# Substitutions in an antibody Fv designed against ThiS

The target was the sulfur carrier protein ThiS from Candidatus Edwardsbacteria.

Target sequence: MQIILNGKEHQLNRPATINDLLIDLGQDDSRVVAEVNSLIMQRDQYQDVFLNEGDIVEIVKLVGGG

Starting Fv (VH and VL, each numbered sequentially): VH: QVQLQESGPGLVKPSETLSLTCTVSGGSVSSGLAFLGWIRQPPGKGLEWIGSILGNGITSYNPSLKSRVTISVDTSKNQFSLKMNSMTAADTAVYYCARSRVTLGRETSSIKSVFFGYWGQGTLVTVSS VL: QSALTQPPSVSGAPGQRVAISCTGSSANSGGDFNVHWYQQLPRTAPKLLIYGNSFRLSGVPDRFSGSQSGTSASLVITGLQPEDEADYFCQSNEDSAGTNVFGTGTKVTVL

The two are predicted to dock like this:
Amino acid sequence: MQIILNGKEHQLNRPATINDLLIDLGQDDSRVVAEVNSLIMQRDQYQDVFLNEGDIVEIVKLVGGG
Amino acid sequence: QVQLQESGPGLVKPSETLSLTCTVSGGSVSSGLAFLGWIRQPPGKGLEWIGSILGNGITSYNPSLKSRVTISVDTSKNQFSLKMNSMTAADTAVYYCARSRVTLGRETSSIKSVFFGYWGQGTLVTVSS
Amino acid sequence: QSALTQPPSVSGAPGQRVAISCTGSSANSGGDFNVHWYQQLPRTAPKLLIYGNSFRLSGVPDRFSGSQSGTSASLVITGLQPEDEADYFCQSNEDSAGTNVFGTGTKVTVL
């Protein structure tokens, strides 16, 4: 399965949720915002959404601070 | 690890109202993209989708059951419920609660497909005098 | 017709291949036909195996595969095992993501 991640082609070796993708990228779900197909995702949705072939995914790191 | 557990009576008299509750742990009932569904299975028969609710209260129902079904959500208890009026012997079944996962579309919005990744154990409801 | 039609039963010996069809109505022929597959072992809740016609969930053996053509989908089990004896259901969304329909169900018997 291939997606577009932050403007570049990205291969997924298995069906993956947004959470699974963040784990693969070594990202903490509290420190990012995920956008899929122009829809900004809420953090509690990351486990409920499976990615599809050709999905346009933006993972944006939150800066500053908490 | 989302988990679901049905609770409610196992015996209902004809013409009475069935009331079931599903308690969800490991995931919020107000997620907005998780459909919270009720599915039933008469003994030895197939699965029948009864209806679903999103955490914001938007419902959809099987057209054949819609006139007697109400599904509701209680976000404070992380629960959702089924009420089914006018029960008959034909409504005897195992009742499951379930929580969906989704894929997203690219146009006009948000959800392309819905499939139930998490199921309760099921509860047998018998309608008998 | 809003139902998804499956054969009532299929059977095979251990090690054989079996296939389960899931056929939509002519009303489904013009749109995306996305089928999800569930296994139901005796006296248990259904378990999701495959979503989106072909995407196998983690922990599902690779002898299970799904495909789709037109208004028909298929679940194939290769190398049939005794533990695969179960009921299998397909499911799709009828018009929008809010409405769901399950297939009629198929009992797989391992001879």
């Amino acid at each position: 399965m291939q997606i577009i991640l932050n403007g570049k082609e990205h291969q997924l070796n298995r069906p993956a949720t947004i959470n699974d993708l963040l784990i693969d990228l070594g990202q903490d779900d509290s420190r990012v915002v995920a956008e899929v197909n122009s829809l900004i995702m809420q953090r509690d949705q990351y486990q409920d959404v499976f990615l599809n072939e050709g999905d346009i995914v933006e993972i944006v790191k939150l800066v500053g601070g908490g | 690890q989302v988990q679901l557990q049905e609770s409610g009576p196992g015996l209902v008299k004809p013409s009475e109202t069935l009331s079931l509750t599903c308690t969800v742990s490991g995931g919020s009932v107000s997620s907005g993209l998780a459909f919270l569904g009720w599915i039933r299975q008469p003994p030895g028969k197939g699965l029948e989708w009864i209806g679903s609710i999103l955490g914001n209260g938007i419902t959809s129902y099987n057209p054949s059951l819609k006139s007697r079904v109400t599904i509701s959500v209680d976000t404070s208890k992380n629960q959702f419920s089924l009420k089914m009026n006018s029960m008959t012997a034909a409504d005897t079944a195992v009742y499951y609660c379930a929580r969906s996962r989704v894929t997203l579309g690219r146009e006009t919005s948000s959800i392309k497909s819905v499939f139930f990744g998490y199921w309760g154990q099921g509860t047998l409801v018998t309608v008998s005098s | 017709q809003s139902a998804l039609t499956q054969p009532p039963s299929v059977s095979g010996a251990p090690g054989q291949r079996v296939a389960i069809s899931c056929t939509g109505s002519s009303a489904n022929s013009g749109g995306d036909f996305n089928v999800h597959w569930y296994q139901q072992l005796p006296r248990t809740a259904p378990k999701l195996l495959i979503y989106g016609n072909s995407f196998r969930l983690s922990g599902v053996p690779d002898r299970f595969s799904g495909s789709q053509s037109g208004t028909s989908a298929s679940l194939v089990i290769t190398g049939l095992q005794p533990e695969d004896e179960a009921d299998y259901f397909c499911q799709s969304n009828e018009d929008s993501a809010g409405t769901n329909v399950f297939g009629t169900g198929t009992k797989v018997t391992v001879l």

All structures and binding effects were predicted rather than measured, and experiments might show otherwise.

## Round 1

With VH Ser31Val and VH Ser110Asn, the Fv was predicted to grip the target less well than the starting baseline. Ser31, in CDR-H1, had hydrogen-bonded to target Gln45 and Asp48, whereas Ser110 had no stable contact. The variant could not be placed reliably, but valine lacks the hydroxyl that bonded to Asp48.

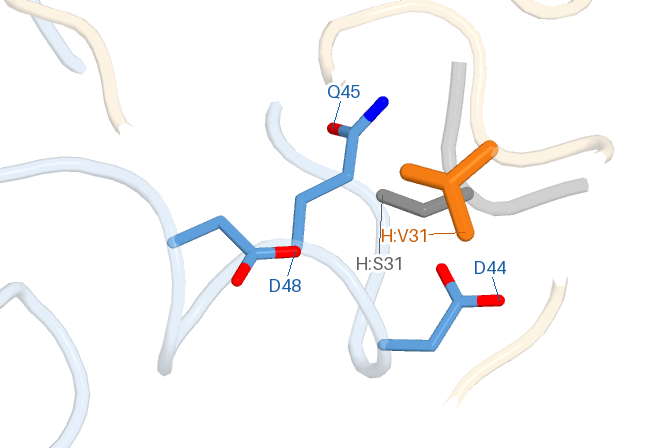
VH Ser31Val near target Asp44, Gln45 and Asp48, with the old side chain gray, the new one orange and target residues blue. Throughout, dashed lines are the polar contacts of just the one model drawn; the text follows the consensus of the predictions, so the two can differ.

## Round 2

With VH Ser33 in place of leucine (Leu33Ser), predicted binding rose, and the variant became the baseline. Leucine had only rested against target Gln45. Serine kept that contact and added a hydrogen bond, probably a better match for the polar glutamine.

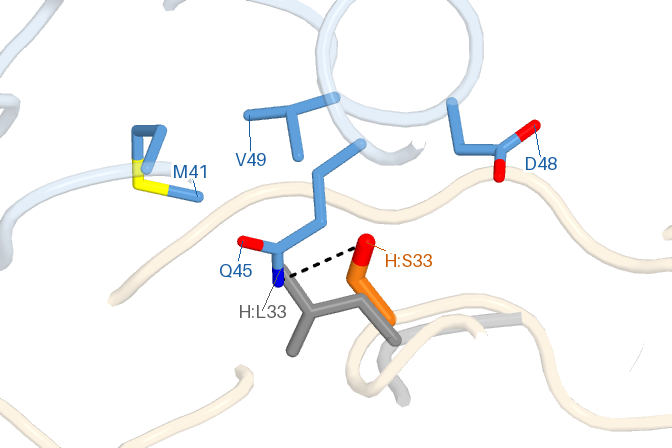
VH Leu33Ser near target Met41, Gln45, Asp48 and Val49.

## Round 3

When VH Arg101Gln and VL Tyr51Phe were made, modelled binding was far better, and both were carried forward. Like arginine, Gln101 in CDR-H3 bonded to the target's Gln47 backbone and lay against Asp48 and Phe50. Framework residue Phe51 still met target Pro15 and Phe50, while VH Ser31 gained contact with target Asp44. These largely unchanged contacts did not show which substitution mattered.

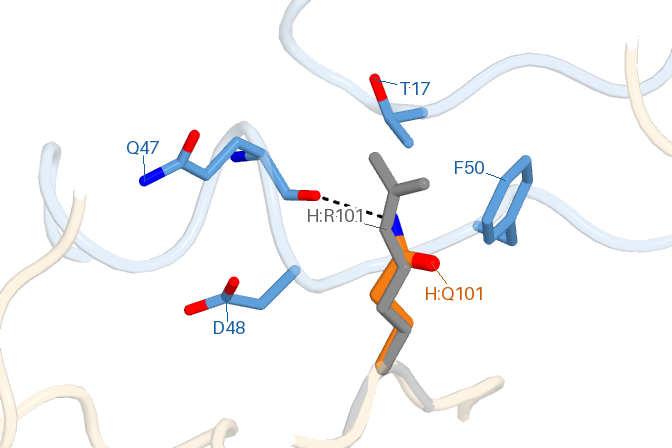
VH Arg101Gln near target Gln47, Asp48 and Phe50.

## Round 4

Against the baseline, VL Phe33Tyr with VL Phe51Tyr was predicted to give a poorer binder. Position 33 had no lasting contact in either form. Tyr51 kept its packing and added a hydrogen bond to the target's Leu51 backbone. That bond may not have repaid the cost of burying a hydroxyl, although the substitution was not tested alone.

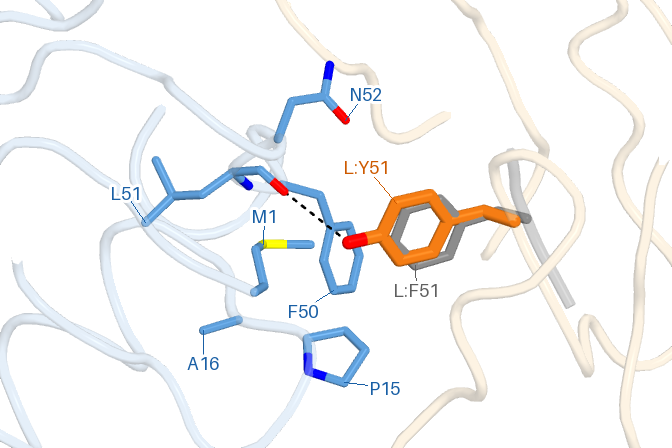
VL Phe51Tyr near target Pro15, Phe50 and Leu51.

## Round 5

VH Arg99Leu and VH Thr103Leu greatly lowered predicted affinity. In CDR-H3, Arg99 had formed a salt bridge with target Asp48, and Thr103 had touched target Phe50 and Asn52. No reliable complex emerged. Loss of the charge pair was a plausible cause, though inseparable from the change at 103.

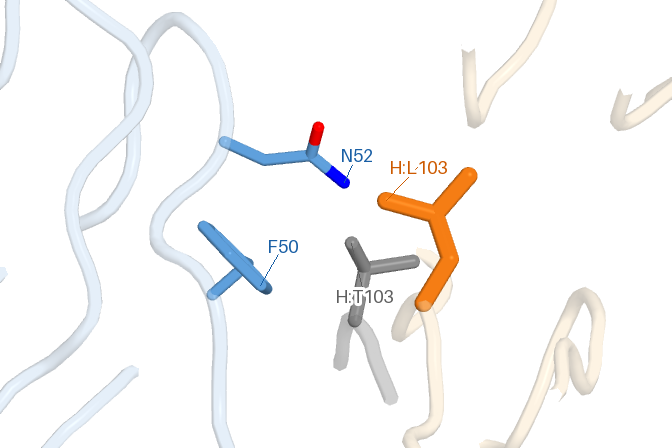
VH Thr103Leu, overlaid on the baseline pose, near target Phe50 and Asn52.

## Round 6

With VH Leu104Glu and VH Gly105Thr, the modelled grip on the target was far weaker. Leu104 had covered target Val36, Met41 and Val49, and the Gly105 backbone had bonded to target Asn37. The variant's placement was uncertain. A carboxylate would be expected to suit that hydrophobic patch poorly, and threonine may have restricted the loop.

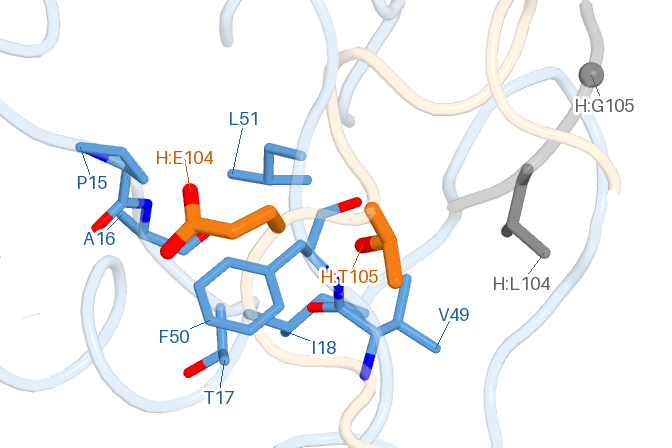
VH Leu104Glu and Gly105Thr, overlaid on the baseline pose, with target Val49, Phe50 and Leu51.

## Round 7

With VH Ala34Asp and VH Arg106Lys in place, computed binding fell sharply. Ala34 had only grazed target Asp48, and aspartate brought a like charge against it. Lys106 kept arginine's bond to the target's Glu53 backbone and exchanged contact with Gly54 for a salt bridge to Asp55. VH Gly26 and Ser31 lost their hold on target Gln47 and Asp44, respectively, suggesting that repulsion had disturbed CDR-H1.

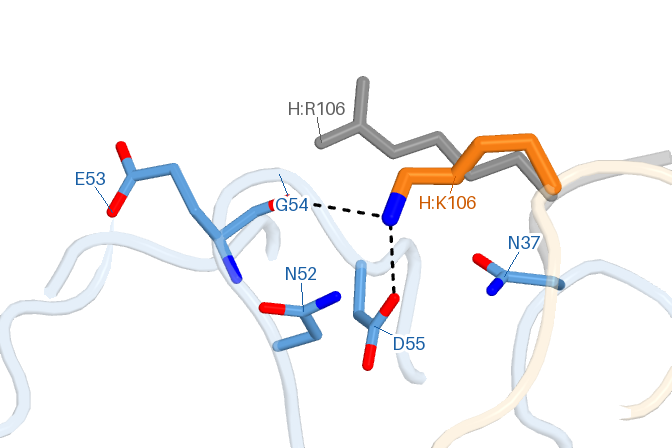
VH Arg106Lys near target Glu53, Gly54 and Asp55.

## Round 8

When VH Ser109Asn and VL Gly98Tyr were made, binding was predicted to be better, and both entered the baseline. VH position 109 only brushed target Leu39 before and after, and position 98 in CDR-L3 had no persistent contact in either form. VH Ala34 settled against target Asp48, but the substituted residues' own contacts did not explain the gain.

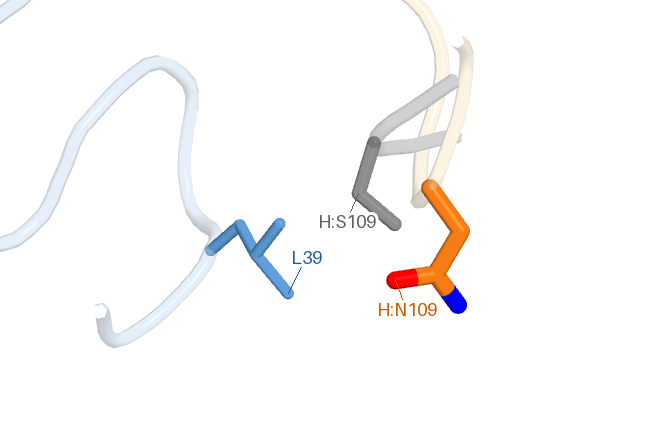
VH Ser109Asn near target Leu39.

## Round 9

Relative to the baseline, VH Arg106Ile with VL Phe51Leu left a poorer predicted binder. Ile106 touched target Asn37 but lost arginine's bond to the Glu53 backbone. Leu51 retained target Phe50 and released Pro15, which VL Leu57 now reached. Either loss could have contributed.

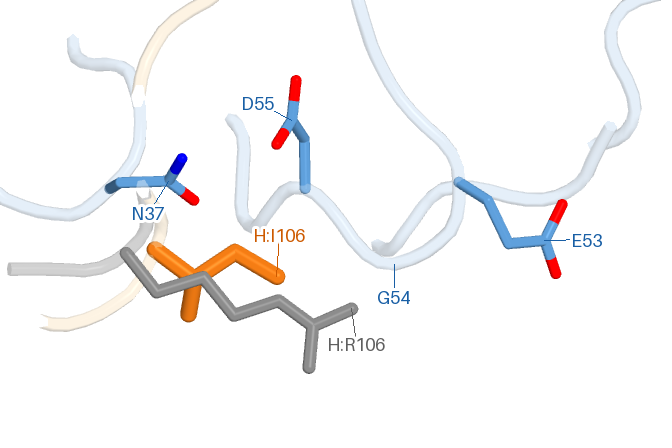
VH Arg106Ile near target Asn37 and Glu53.

## Round 10

VL Phe51Trp kept predicted affinity about the same, so phenylalanine was retained. Tryptophan likewise spanned target Pro15 and Phe50, although VH Ser31 no longer packed against target Asp44. The site apparently accepted a larger aromatic ring without rewarding it.

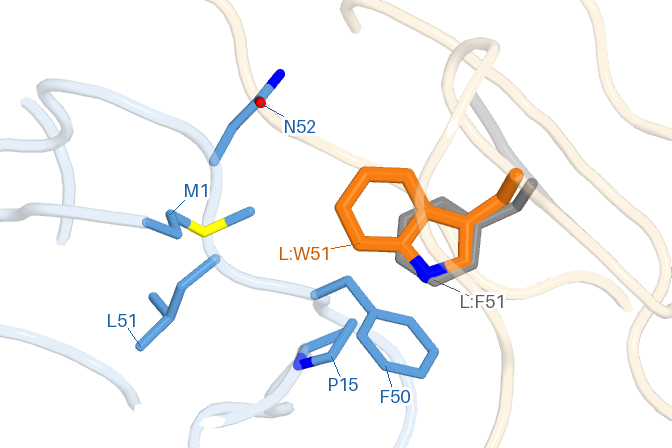
VL Phe51Trp near target Pro15 and Phe50.

## Round 11

With VH Ser31Gly and VL Phe55Arg, the Fv was predicted to hold the target far less well. Glycine gave up serine's hydrogen bonds to target Asp44 and Asp48, and VH Ala34 lost its packing with Asp48. In CDR-L2, Arg55 kept target Met1, lost Pro15, and bonded to Asn52 and the Leu51 backbone. The VH Leu104 backbone also bonded to target Asn52, but the new polar contacts apparently did not offset the losses.

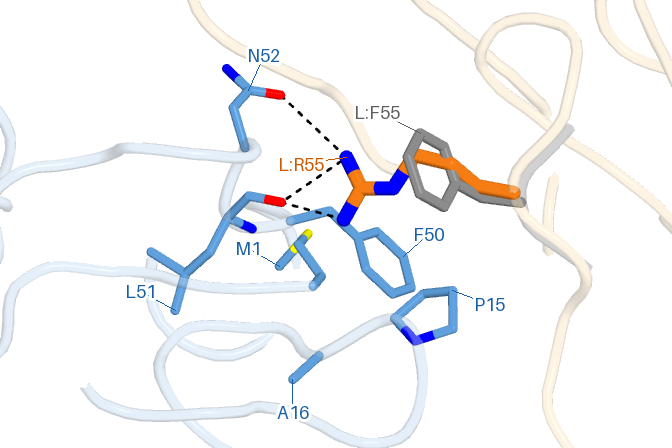
VL Phe55Arg near target Met1, Pro15, Leu51 and Asn52.

## Round 12

With VH Gly105Asn and VL Phe51Tyr in place, modelled binding fell steeply. Gly105 had bonded to target Asn37, and Phe51 had covered target Pro15 and Phe50, but the variant gave no dependable pose. Together with round 6, this hinted that the loop needed glycine at 105, though neither round isolated it.

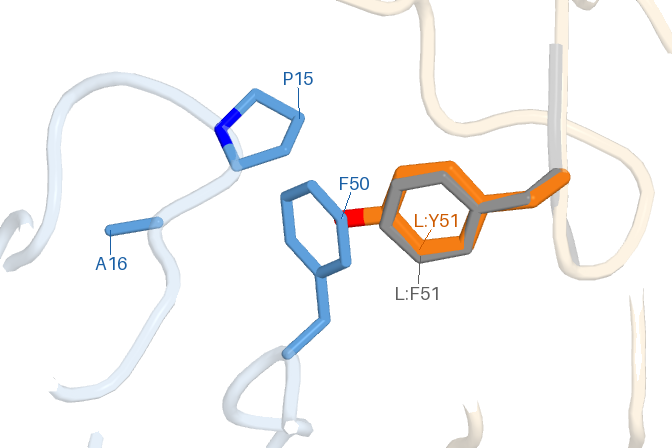
VL Phe51Tyr, overlaid on the baseline pose, near target Pro15, Ala16 and Phe50.

## Round 13

When VH Phe115Tyr was made, expected binding was far poorer. Both rings lay against target Phe50, but with tyrosine, VH Thr103 lost its contact with that residue. The added hydroxyl may have been hard to bury or may have displaced neighbouring CDR-H3 residues.

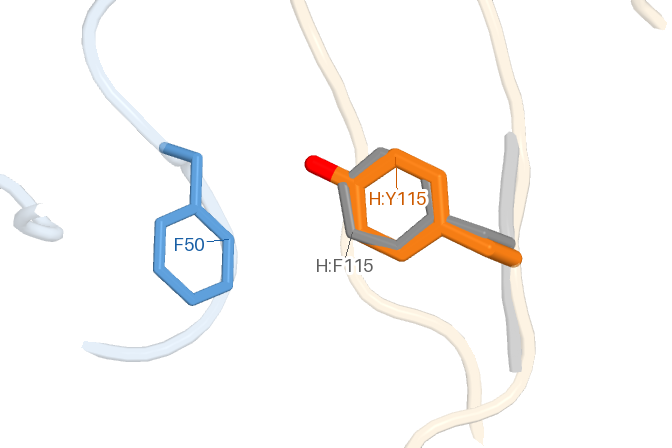
VH Phe115Tyr beside target Phe50.

## Round 14

Against the baseline, VH Ser33Thr with VL Phe51Ala was predicted to give a much poorer binder. Thr33 touched target Gln45 and Val49 but lacked serine's hydrogen bond, and Ala51 no longer reached target Pro15 or Phe50. Contacts of VH Ser31 with target Asp44 and VH Ala34 with target Asp48 also disappeared. The penalty could have arisen in either chain.

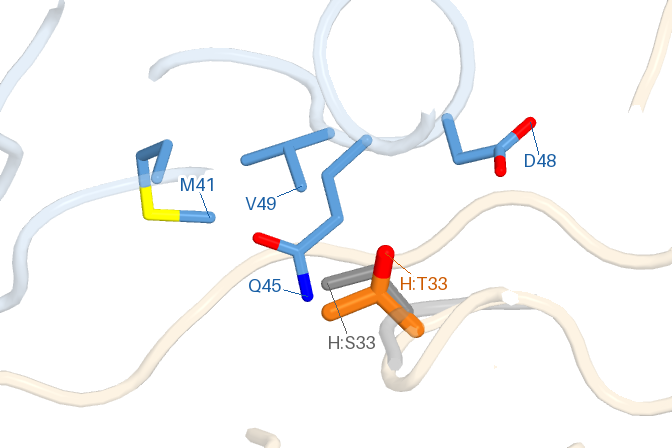
VH Ser33Thr near target Gln45 and Val49.

## Round 15

VH Leu104Val lowered computed affinity. Valine kept target Met41 and gained a backbone hydrogen bond to target Asn37, but lost Val36 and Val49. VH Ala34 also stopped packing against target Asp48. Leucine's extra length was probably needed to span the hydrophobic patch.

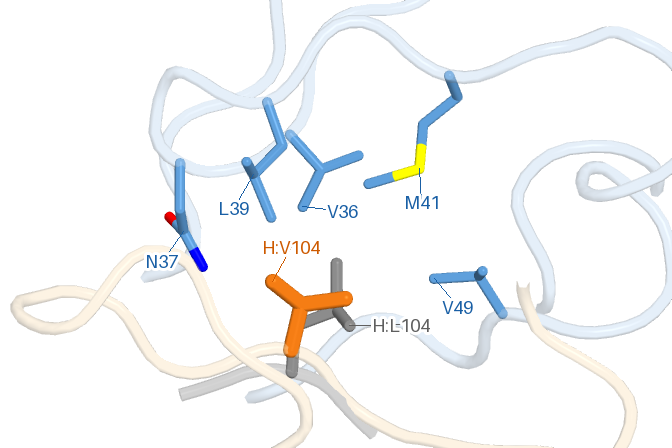
VH Leu104Val near target Val36, Asn37, Met41 and Val49.

## Round 16

With VL Phe51Leu alone, the predicted grip was weaker. As in round 9, leucine held target Phe50 but not Pro15. Packing of VH Ser31 and Ala34 against target Asp44 and Asp48, respectively, was also lost. An aromatic ring seemed necessary to bridge Pro15 and Phe50.

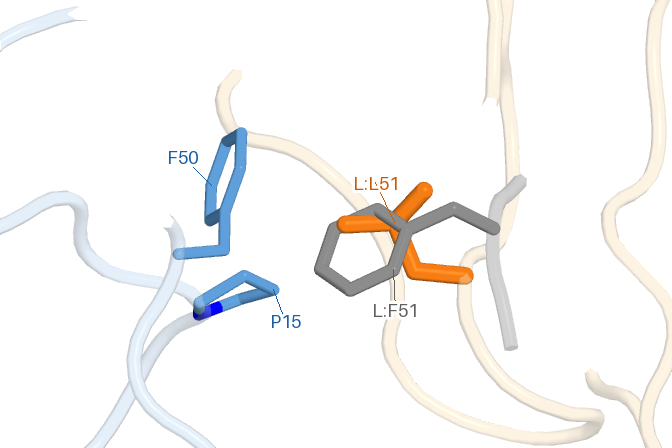
VL Phe51Leu near target Pro15 and Phe50.

## Final design and target preferences

The best design arose in round 8 and was predicted to bind far better than the start. It carried VH Leu33Ser, Arg101Gln and Ser109Asn, with VL Tyr51Phe and Gly98Tyr.

Final sequence: VH: QVQLQESGPGLVKPSETLSLTCTVSGGSVSSGSAFLGWIRQPPGKGLEWIGSILGNGITSYNPSLKSRVTISVDTSKNQFSLKMNSMTAADTAVYYCARSQVTLGRETNSIKSVFFGYWGQGTLVTVSS VL: QSALTQPPSVSGAPGQRVAISCTGSSANSGGDFNVHWYQQLPRTAPKLLIFGNSFRLSGVPDRFSGSQSGTSASLVITGLQPEDEADYFCQSNEDSAYTNVFGTGTKVTVL

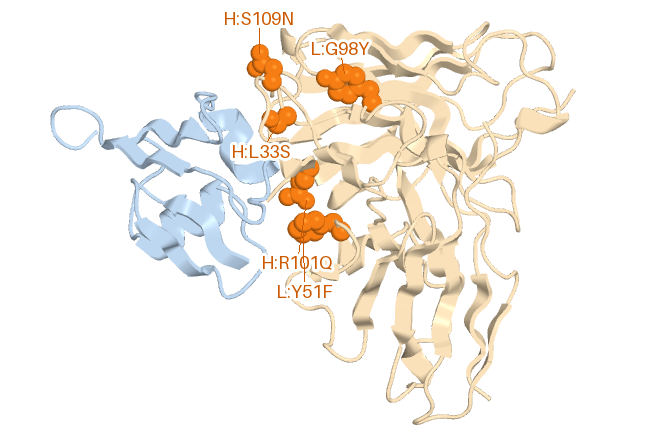
The final complex, with the target pale blue, the Fv pale orange and side chains that differ from the start as orange spheres.

The modelled interface centred on CDR-H3, where VH Val102 paired backbone to backbone with target Asp48 and Phe50. Around target Phe50 and Pro15, the predictions favored phenylalanine at VH 115 and phenylalanine or tryptophan at VL 51. They favored leucine at VH 104 for target Val36, Met41 and Val49, and a small hydrogen-bonding serine at VH 33 for target Gln45. Paired substitutions gave less direct support to VH Ser31, Arg99 and Gln101 around target Asp48, to VH Gly105 and Arg106, and to VL Phe55.

The predictions disfavored tyrosine hydroxyls beside target Phe50 and smaller side chains at VH 104 or VL 51. Variants with an acidic residue near target Asp48 or on the hydrophobic patch also fared poorly. New hydrogen bonds or salt bridges did not rescue predicted binding in variants that gave up established packing.